# Fitting a nanobody to a RelE/ParE family toxin

A surface that mixes charged and nonpolar groups poses a double problem: a binder must cover the nonpolar parts while compensating any polar group it strips of water. The target here, a type II toxin-antitoxin system RelE/ParE family toxin from Parabacteroides, presented such a surface across helices, strands and loops.

Target sequence: MTYTVIWLEKAKTAFEQQKNWYLNTMGRHAAKKFTDAILKDADRLAKSPHLGQIEPILEDLPERYRSLVCGKHFKLVYFIEETTIYIVAIRDCRQSPGKLREII

Starting nanobody (VHH) sequence: DVQLVESGGGLVQPGGSLRLSCAASESIFSLYNMAWYRQGPGEQRELVAVITRNGSIYYADSVKGRFTISRDNAKNMVYLLMSNLRPEDTAVYYCNRSHRTPWGQGTQVTVSS

Here is the predicted structure of the unmutated complex.
Amino acid sequence: MTYTVIWLEKAKTAFEQQKNWYLNTMGRHAAKKFTDAILKDADRLAKSPHLGQIEPILEDLPERYRSLVCGKHFKLVYFIEETTIYIVAIRDCRQSPGKLREII
Amino acid sequence: DVQLVESGGGLVQPGGSLRLSCAASESIFSLYNMAWYRQGPGEQRELVAVITRNGSIYYADSVKGRFTISRDNAKNMVYLLMSNLRPEDTAVYYCNRSHRTPWGQGTQVTVSS
Repeated sequence: MTYTVIWLEKAKTAFEQQKNWYLNTMGRHAAKKFTDAILKDADRLAKSPHLGQIEPILEDLPERYRSLVCGKHFKLVYFIEETTIYIVAIRDCRQSPGKLREII
Repeated sequence: DVQLVESGGGLVQPGGSLRLSCAASESIFSLYNMAWYRQGPGEQRELVAVITRNGSIYYADSVKGRFTISRDNAKNMVYLLMSNLRPEDTAVYYCNRSHRTPWGQGTQVTVSS
């Protein structure tokens, strides 16, 4: 079964901003590699919704957030409702975990 | 058990505006992501908009740019401001939290010239 993937506005904006950063600083090839990697992993979530690990700092919230590491340094933070995946954040894996709780 | 009561629907001409309200009975409302759904005649219920506890938002493509979801956690309220309404927006509108709760009665929106 293939789940519907929905990007919340803040996650979509962050994704576009990161893509533009690569485009402006490293060129079209880098931006395309980043974009393709993120979209490929989002497609993997549609087919395997539980692929991401339960996010420990968010474990007490009712949505049971998960995260999937993708694109080397990034993770997609998401939750599942029925047959829909909601991507709430795309984050650098090296950033402070506490800030994740602030942006969801 | 959370009860959700929708209100603010009515009959409106194309191009008009309405503001729907969703009142929650639960004091821990701020812990939930909230959503609006709608069901047109003979159709399945469809997602319209989502707002997370901290204000991150999603809109369905069919309403993007015309509808605005907002929430007031102090009052346990979620709102849907609908602008530039079209006949195809005619539906019963429901609110619900992202974590499933029983559906309320909904509020009817009818857009007709």

Numbering runs sequentially along each chain and follows no antibody scheme. All structures and mutational effects were inferred from computed models, and none was measured. Each round was compared with the baseline, the best design so far. Initially this was the starting nanobody, which had no reliably predicted position on the toxin.

## Round 1. Position 52

The nanobody received asparagine in place of Thr52, a CDR2 residue with no established contacts. Predicted binding was reduced, and threonine stayed. The variant could not be placed reliably either, leaving the loss unexplained.

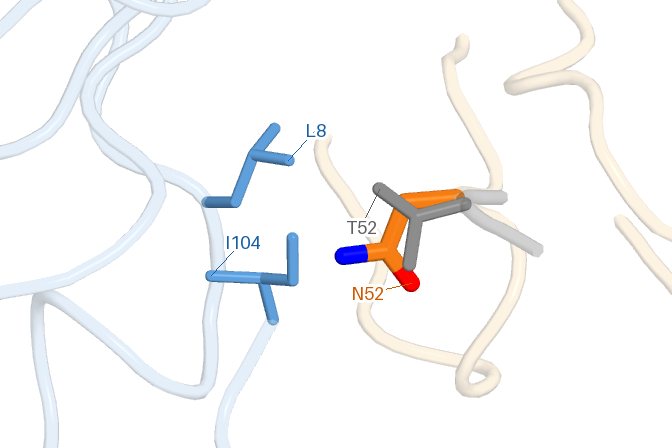
Asparagine in place of Thr52, with the old side chain gray, the new one orange, and target residues Leu8 and Ile104 blue. The close-ups each come from a single predicted structure, whose polar contacts are dashed; a bond that most other predictions lack is treated as absent in the text.

## Round 2. Positions 54 and 58

Tyrosine in place of Asn54 and threonine in place of Tyr58 moved an aromatic ring between two CDR2 positions without known partners. The pair was predicted to bind worse and was dropped. Its placement remained uncertain, and neither mutation could be blamed individually.

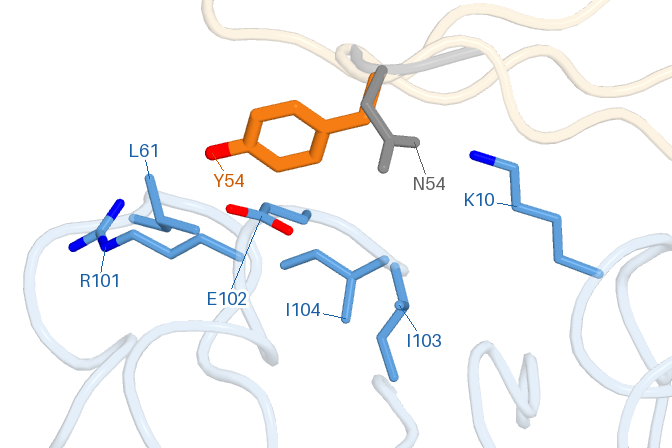
Tyrosine in place of Asn54, with target Lys10, Leu61 and Arg101 through Ile104.

## Round 3. Positions 58 and 100

Glutamate in place of Tyr58 added an acid to CDR2, while lysine in place of Arg100 preserved a positive charge in CDR3. Predicted binding fell, and neither was kept. There were no dependable contacts, before or after, to show why.

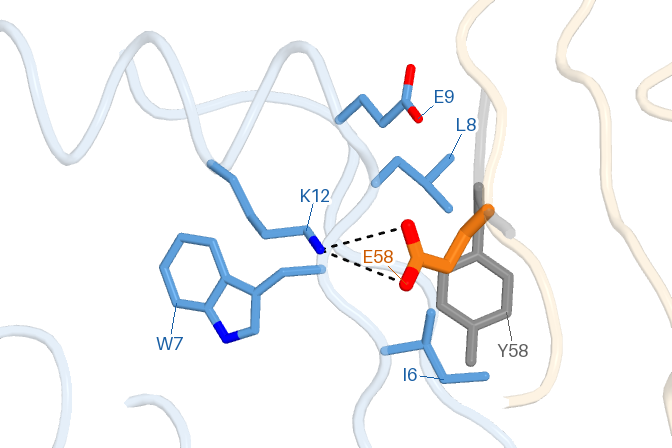
Glutamate in place of Tyr58, with target Ile6 through Glu9 and Lys12.

## Round 4. Position 56

Proline in place of Ser56 removed a hydroxyl with no assigned partner and constrained the CDR2 backbone. The mutation reduced predicted binding and was discarded. Without a settled complex, the two chemical effects could not be distinguished.

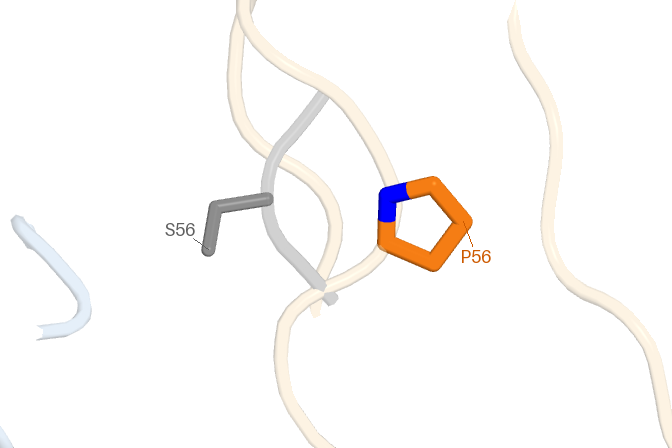
Proline in place of Ser56, with the old binder laid onto the new pose.

## Round 5. Positions 33 and 58

Leucine in place of Asn33 and isoleucine in place of Tyr58 put aliphatic groups into CDR1 and CDR2, where contacts were undefined. This variant was predicted to bind worse, so the baseline stood. No trustworthy interface emerged to suggest a cause.

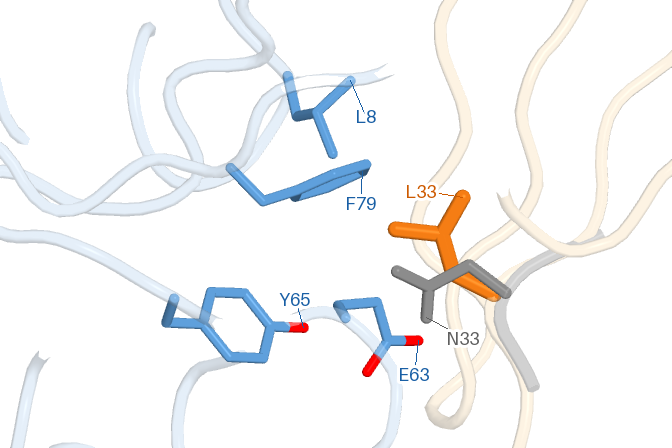
Leucine in place of Asn33, with target Leu8, Glu63, Tyr65 and Phe79.

## Round 6. Position 56

Lysine in place of Ser56 exchanged a small neutral side chain for a long cationic one. Predicted binding declined and serine was retained. Neither residue had an identifiable partner on the toxin.

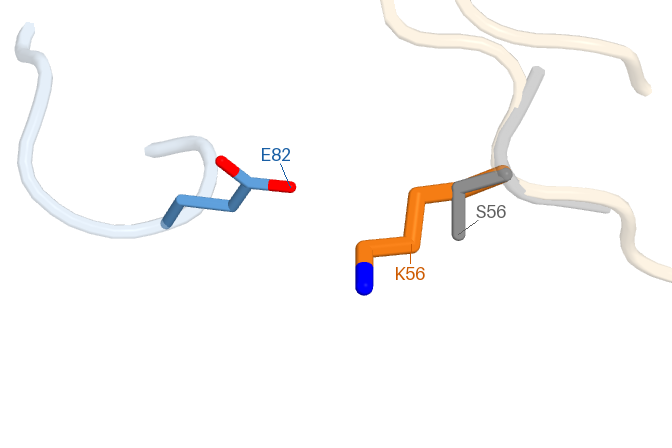
Lysine in place of Ser56, with target Glu82 and the old binder laid onto the new pose.

## Round 7. Position 58

Arginine in place of Tyr58 traded a ring of unknown role for a positive charge. The variant was predicted to bind worse and was set aside. This single mutation showed a preference for tyrosine over arginine, although the uncertain geometry gave no reason.

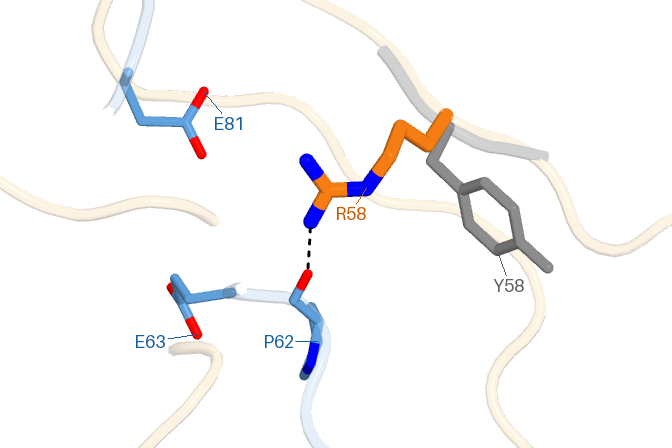
Arginine in place of Tyr58, overlaid in the new pose with target Pro62, Glu63 and Glu81.

## Round 8. Positions 33 and 98

Alanine in place of Asn33 and glycine in place of Ser98 trimmed polar groups from CDR1 and CDR3. Predicted binding was reduced, and both original residues stayed. Whether hydrogen bonds had been lost was unclear, since neither complex was well defined.

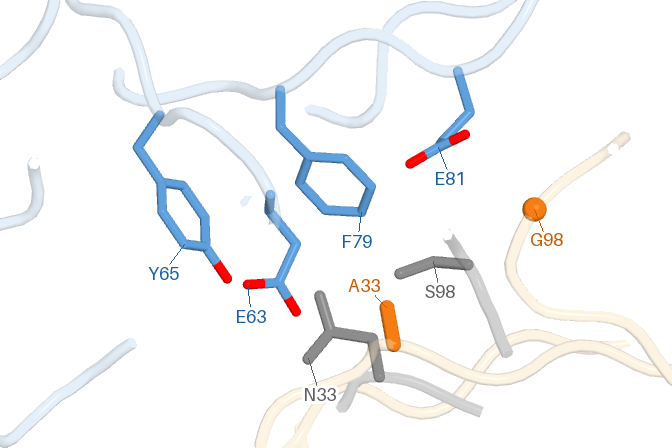
Alanine in place of Asn33 and glycine in place of Ser98, with target Glu63, Tyr65, Phe79 and Glu81.

## Round 9. Positions 50 and 53

Phenylalanine in place of Val50 added bulk to CDR2, and lysine in place of Arg53 reshaped a cation. Together they lowered predicted binding and were rejected. Contacts were unresolved in both designs, as was the cause.

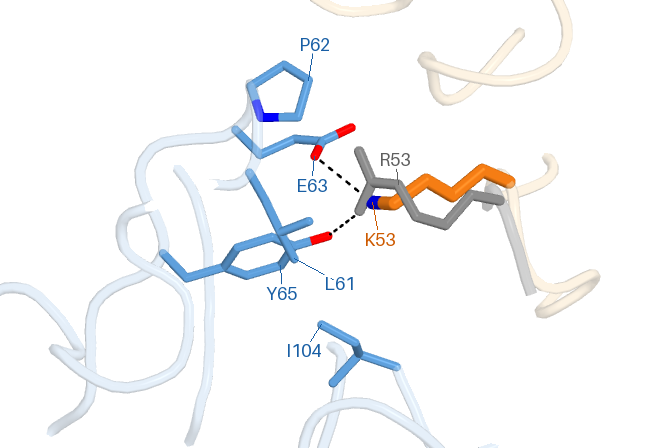
Lysine in place of Arg53, with target Leu61, Pro62, Glu63 and Tyr65.

## Round 10. Position 100

Serine in place of Arg100 removed a CDR3 charge that had no established partner. The nanobody was predicted to bind worse, and arginine remained. Weaker attraction to the toxin's acidic groups was conceivable, but this variant supplied no credible contacts as evidence.

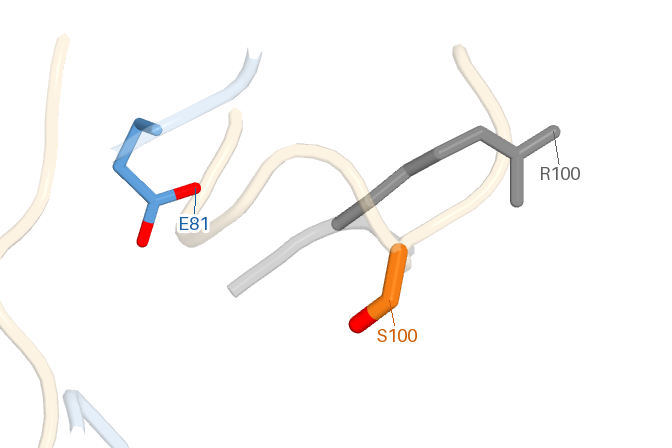
Serine in place of Arg100, with target Glu81.

## Round 11. Positions 57 and 58

CDR2, still without defined contacts, received threonine in place of Ile57 and arginine in place of Tyr58. Predicted binding dropped, leaving the baseline as it was. Placement stayed doubtful, and because arginine alone had already been unfavorable, the result said little about threonine.

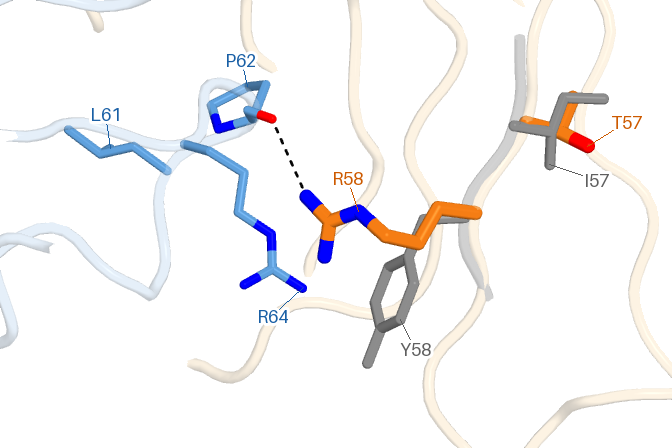
Threonine in place of Ile57 and arginine in place of Tyr58, overlaid in the new pose with target Leu61, Pro62 and Arg64.

## Round 12. Position 32

Glycine in place of Tyr32 deleted a CDR1 side chain with no known contacts. Predicted binding was essentially unchanged, and the mutation was not adopted. Glycine only grazed target Glu63. The ring had apparently contributed little in this background.

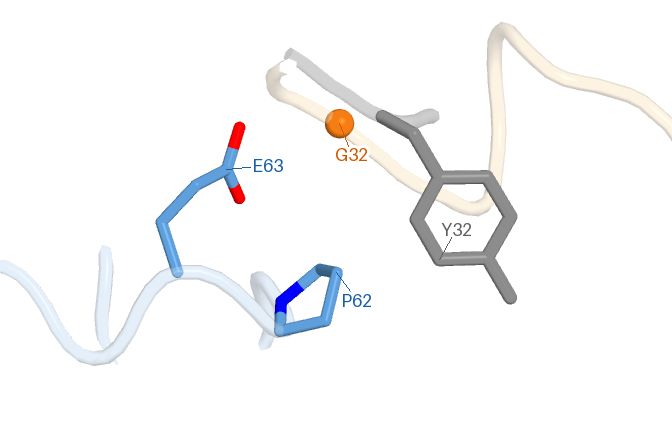
Glycine in place of Tyr32, with target Pro62 and Glu63.

## Round 13. Positions 56 and 57

Aspartate in place of Ser56 and threonine in place of Ile57 altered two CDR2 neighbors that lacked assigned partners. Predicted binding was greatly improved, and this design became the baseline.

The nanobody now had a defined position. Its Asp56 lay against target Leu8 and Lys10 and hydrogen-bonded to the backbone of Glu9 and Lys10. Its Thr57 formed a backbone-to-backbone hydrogen bond with target Glu9.

Target Glu9 and Lys10 began a helix, where exposed amide NH groups generally welcome a carboxylate. Aspartate therefore plausibly capped the helix better than neutral serine, proline or cationic lysine could, although this round did not separate its contribution from threonine's.

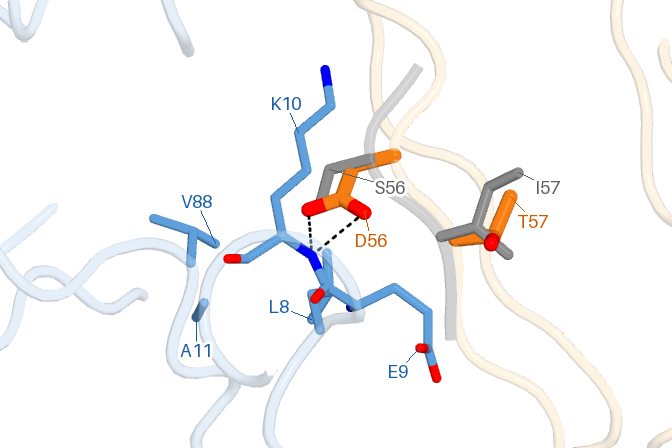
Aspartate in place of Ser56 and threonine in place of Ile57, with target Leu8 through Ala11 and Val88.

## Round 14. Position 56

Methionine in place of Asp56 changed the residue that touched target Leu8 and bonded to the backbone of Glu9 and Lys10. Predicted binding fell sharply, so aspartate was kept. The nanobody lost its defined position even with Thr57 present. Methionine offers nonpolar surface but accepts hydrogen bonds poorly, which supported the capping interpretation.

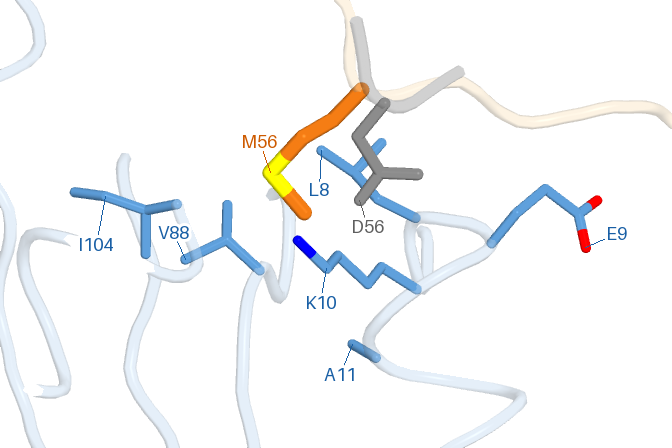
Methionine in place of Asp56, with target Leu8 through Ala11, Val88 and Ile104.

## Round 15. Positions 53 and 98

This round combined tyrosine in place of Arg53 with arginine in place of Ser98. Arg53 had rested on target Leu61, formed a salt bridge with Glu63 and hydrogen-bonded to Tyr65. The binder's Ser98 had also hydrogen-bonded to Glu63.

The variant was predicted to bind far worse and was abandoned. No reliable interface survived. Losing both partners of Glu63 may have been responsible, as may crowding by the larger side chains.

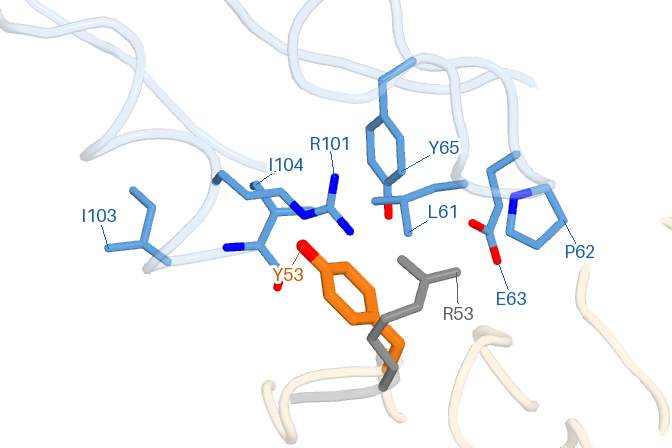
Tyrosine in place of Arg53, laid onto the earlier pose with target residues including Leu61, Glu63 and Tyr65.

## Round 16. Positions 50 and 56

Phenylalanine in place of Val50 accompanied isoleucine in place of Asp56. Valine had only brushed target Tyr86, whereas aspartate had engaged the helix backbone. Predicted binding was greatly reduced, and the baseline held. The complex again became indeterminate. As with methionine, loss of the carboxylate could have sufficed, leaving phenylalanine's share unknown.

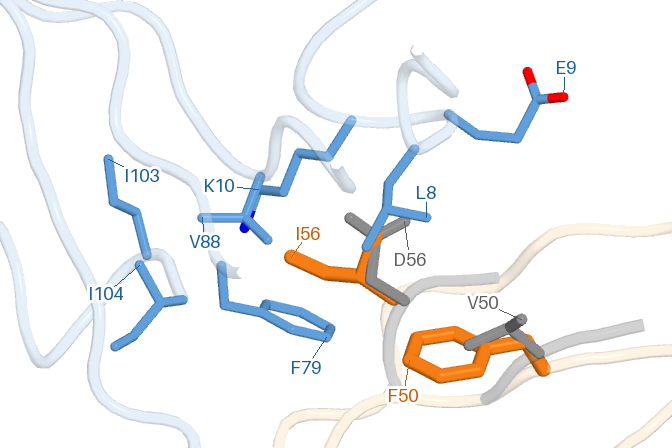
Phenylalanine in place of Val50 and isoleucine in place of Asp56, with target residues including Leu8, Glu9, Lys10 and Phe79.

## Round 17. Positions 33 and 54

Leucine in place of Asn33 was paired with arginine in place of Asn54. Asn33 had contacted target Glu63 and hydrogen-bonded to it and to Tyr65. Asn54 had touched target Ile104 and hydrogen-bonded to the backbone of Ile103. Predicted binding improved, and both mutations entered the baseline.

The nanobody shifted, with Leu33 settling against target Phe79 and Tyr86 and Arg54 against Ile104. Its Thr52 gained contact with target Leu8, while its Leu47 left Tyr86. Its Arg53 moved from target Leu61 to Pro62 and lost the bond to Tyr65.

Covering two aromatic rings may have outweighed the lost hydrogen bonds, but neither mutation was tested alone. Leucine had also been part of the unfavorable pair in round 5, so any benefit probably depended on context, such as having Asp56 or retaining Tyr58.

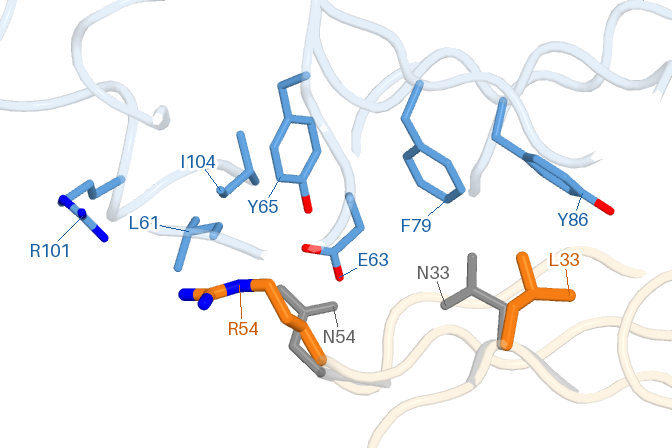
Leucine in place of Asn33 and arginine in place of Asn54, overlaid in the new pose with target residues including Glu63, Phe79, Tyr86 and Ile104.

## Round 18. Position 32

CDR1 received lysine in place of Tyr32, which had made no consistent contact with the toxin. The variant was predicted to bind better and was carried forward. Lys32 lay along target Glu63 and Phe79, hydrogen-bonded to the backbone of Ile80 and formed a salt bridge with Glu81. A flexible hydrocarbon stem with a cationic tip likely suited this aromatic and acidic patch, a combination that neither tyrosine nor glycine offered.

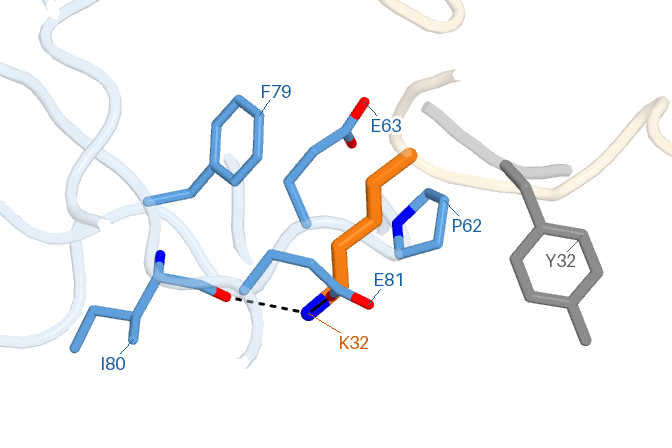
Lysine in place of Tyr32, with target Pro62, Glu63, Phe79, Ile80 and Glu81.

## The resulting design

The best design carried Lys32, Leu33, Arg54, Asp56 and Thr57. It had a confidently modelled interface and was predicted to bind far better than the starting nanobody.

Final sequence: DVQLVESGGGLVQPGGSLRLSCAASESIFSLKLMAWYRQGPGEQRELVAVITRRGDTYYADSVKGRFTISRDNAKNMVYLLMSNLRPEDTAVYYCNRSHRTPWGQGTQVTVSS

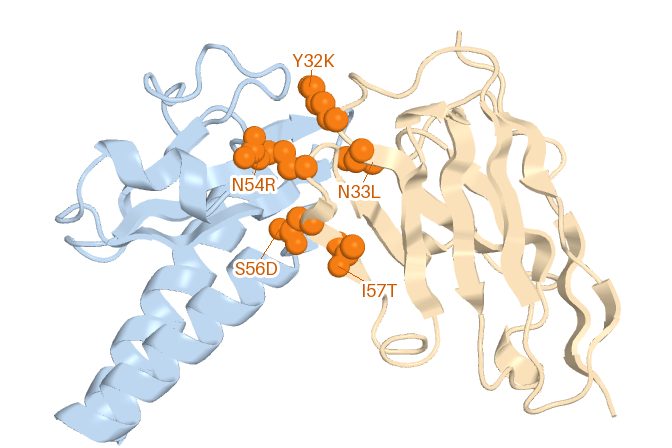
The whole final complex, with the target pale blue, the binder pale orange and the mutated side chains as orange spheres.

## What the target asked of a binder

The predictions most clearly favored a short carboxylate at binder position 56, facing the backbone of target Glu9 and Lys10, with a main-chain hydrogen bond from Thr57 alongside.

They also favored long cations opposite the toxin's glutamates. Binder Lys32 paired with target Glu81, Arg53 with Glu63, Arg100 with Glu82, and framework Lys64 with Glu9, despite the nearby positive charge of target Lys12. Nonpolar contacts completed the interface: binder Leu33 covered target Phe79 and Tyr86, Val50 met Tyr86, Leu47 and Tyr58 met Ile6, Thr52 met Leu8, and Arg54 met Ile104.

The predictions argued against nonpolar or cationic residues at binder position 56, and against replacing Arg53 and Ser98 together with tyrosine and arginine. More tentatively, since those rounds lacked a defined complex, they favored keeping Thr52, Tyr58 and Arg100. Added positive charge was no general remedy: it was disfavored at positions 56 and 58, but favored at position 32, where it reached an acidic partner.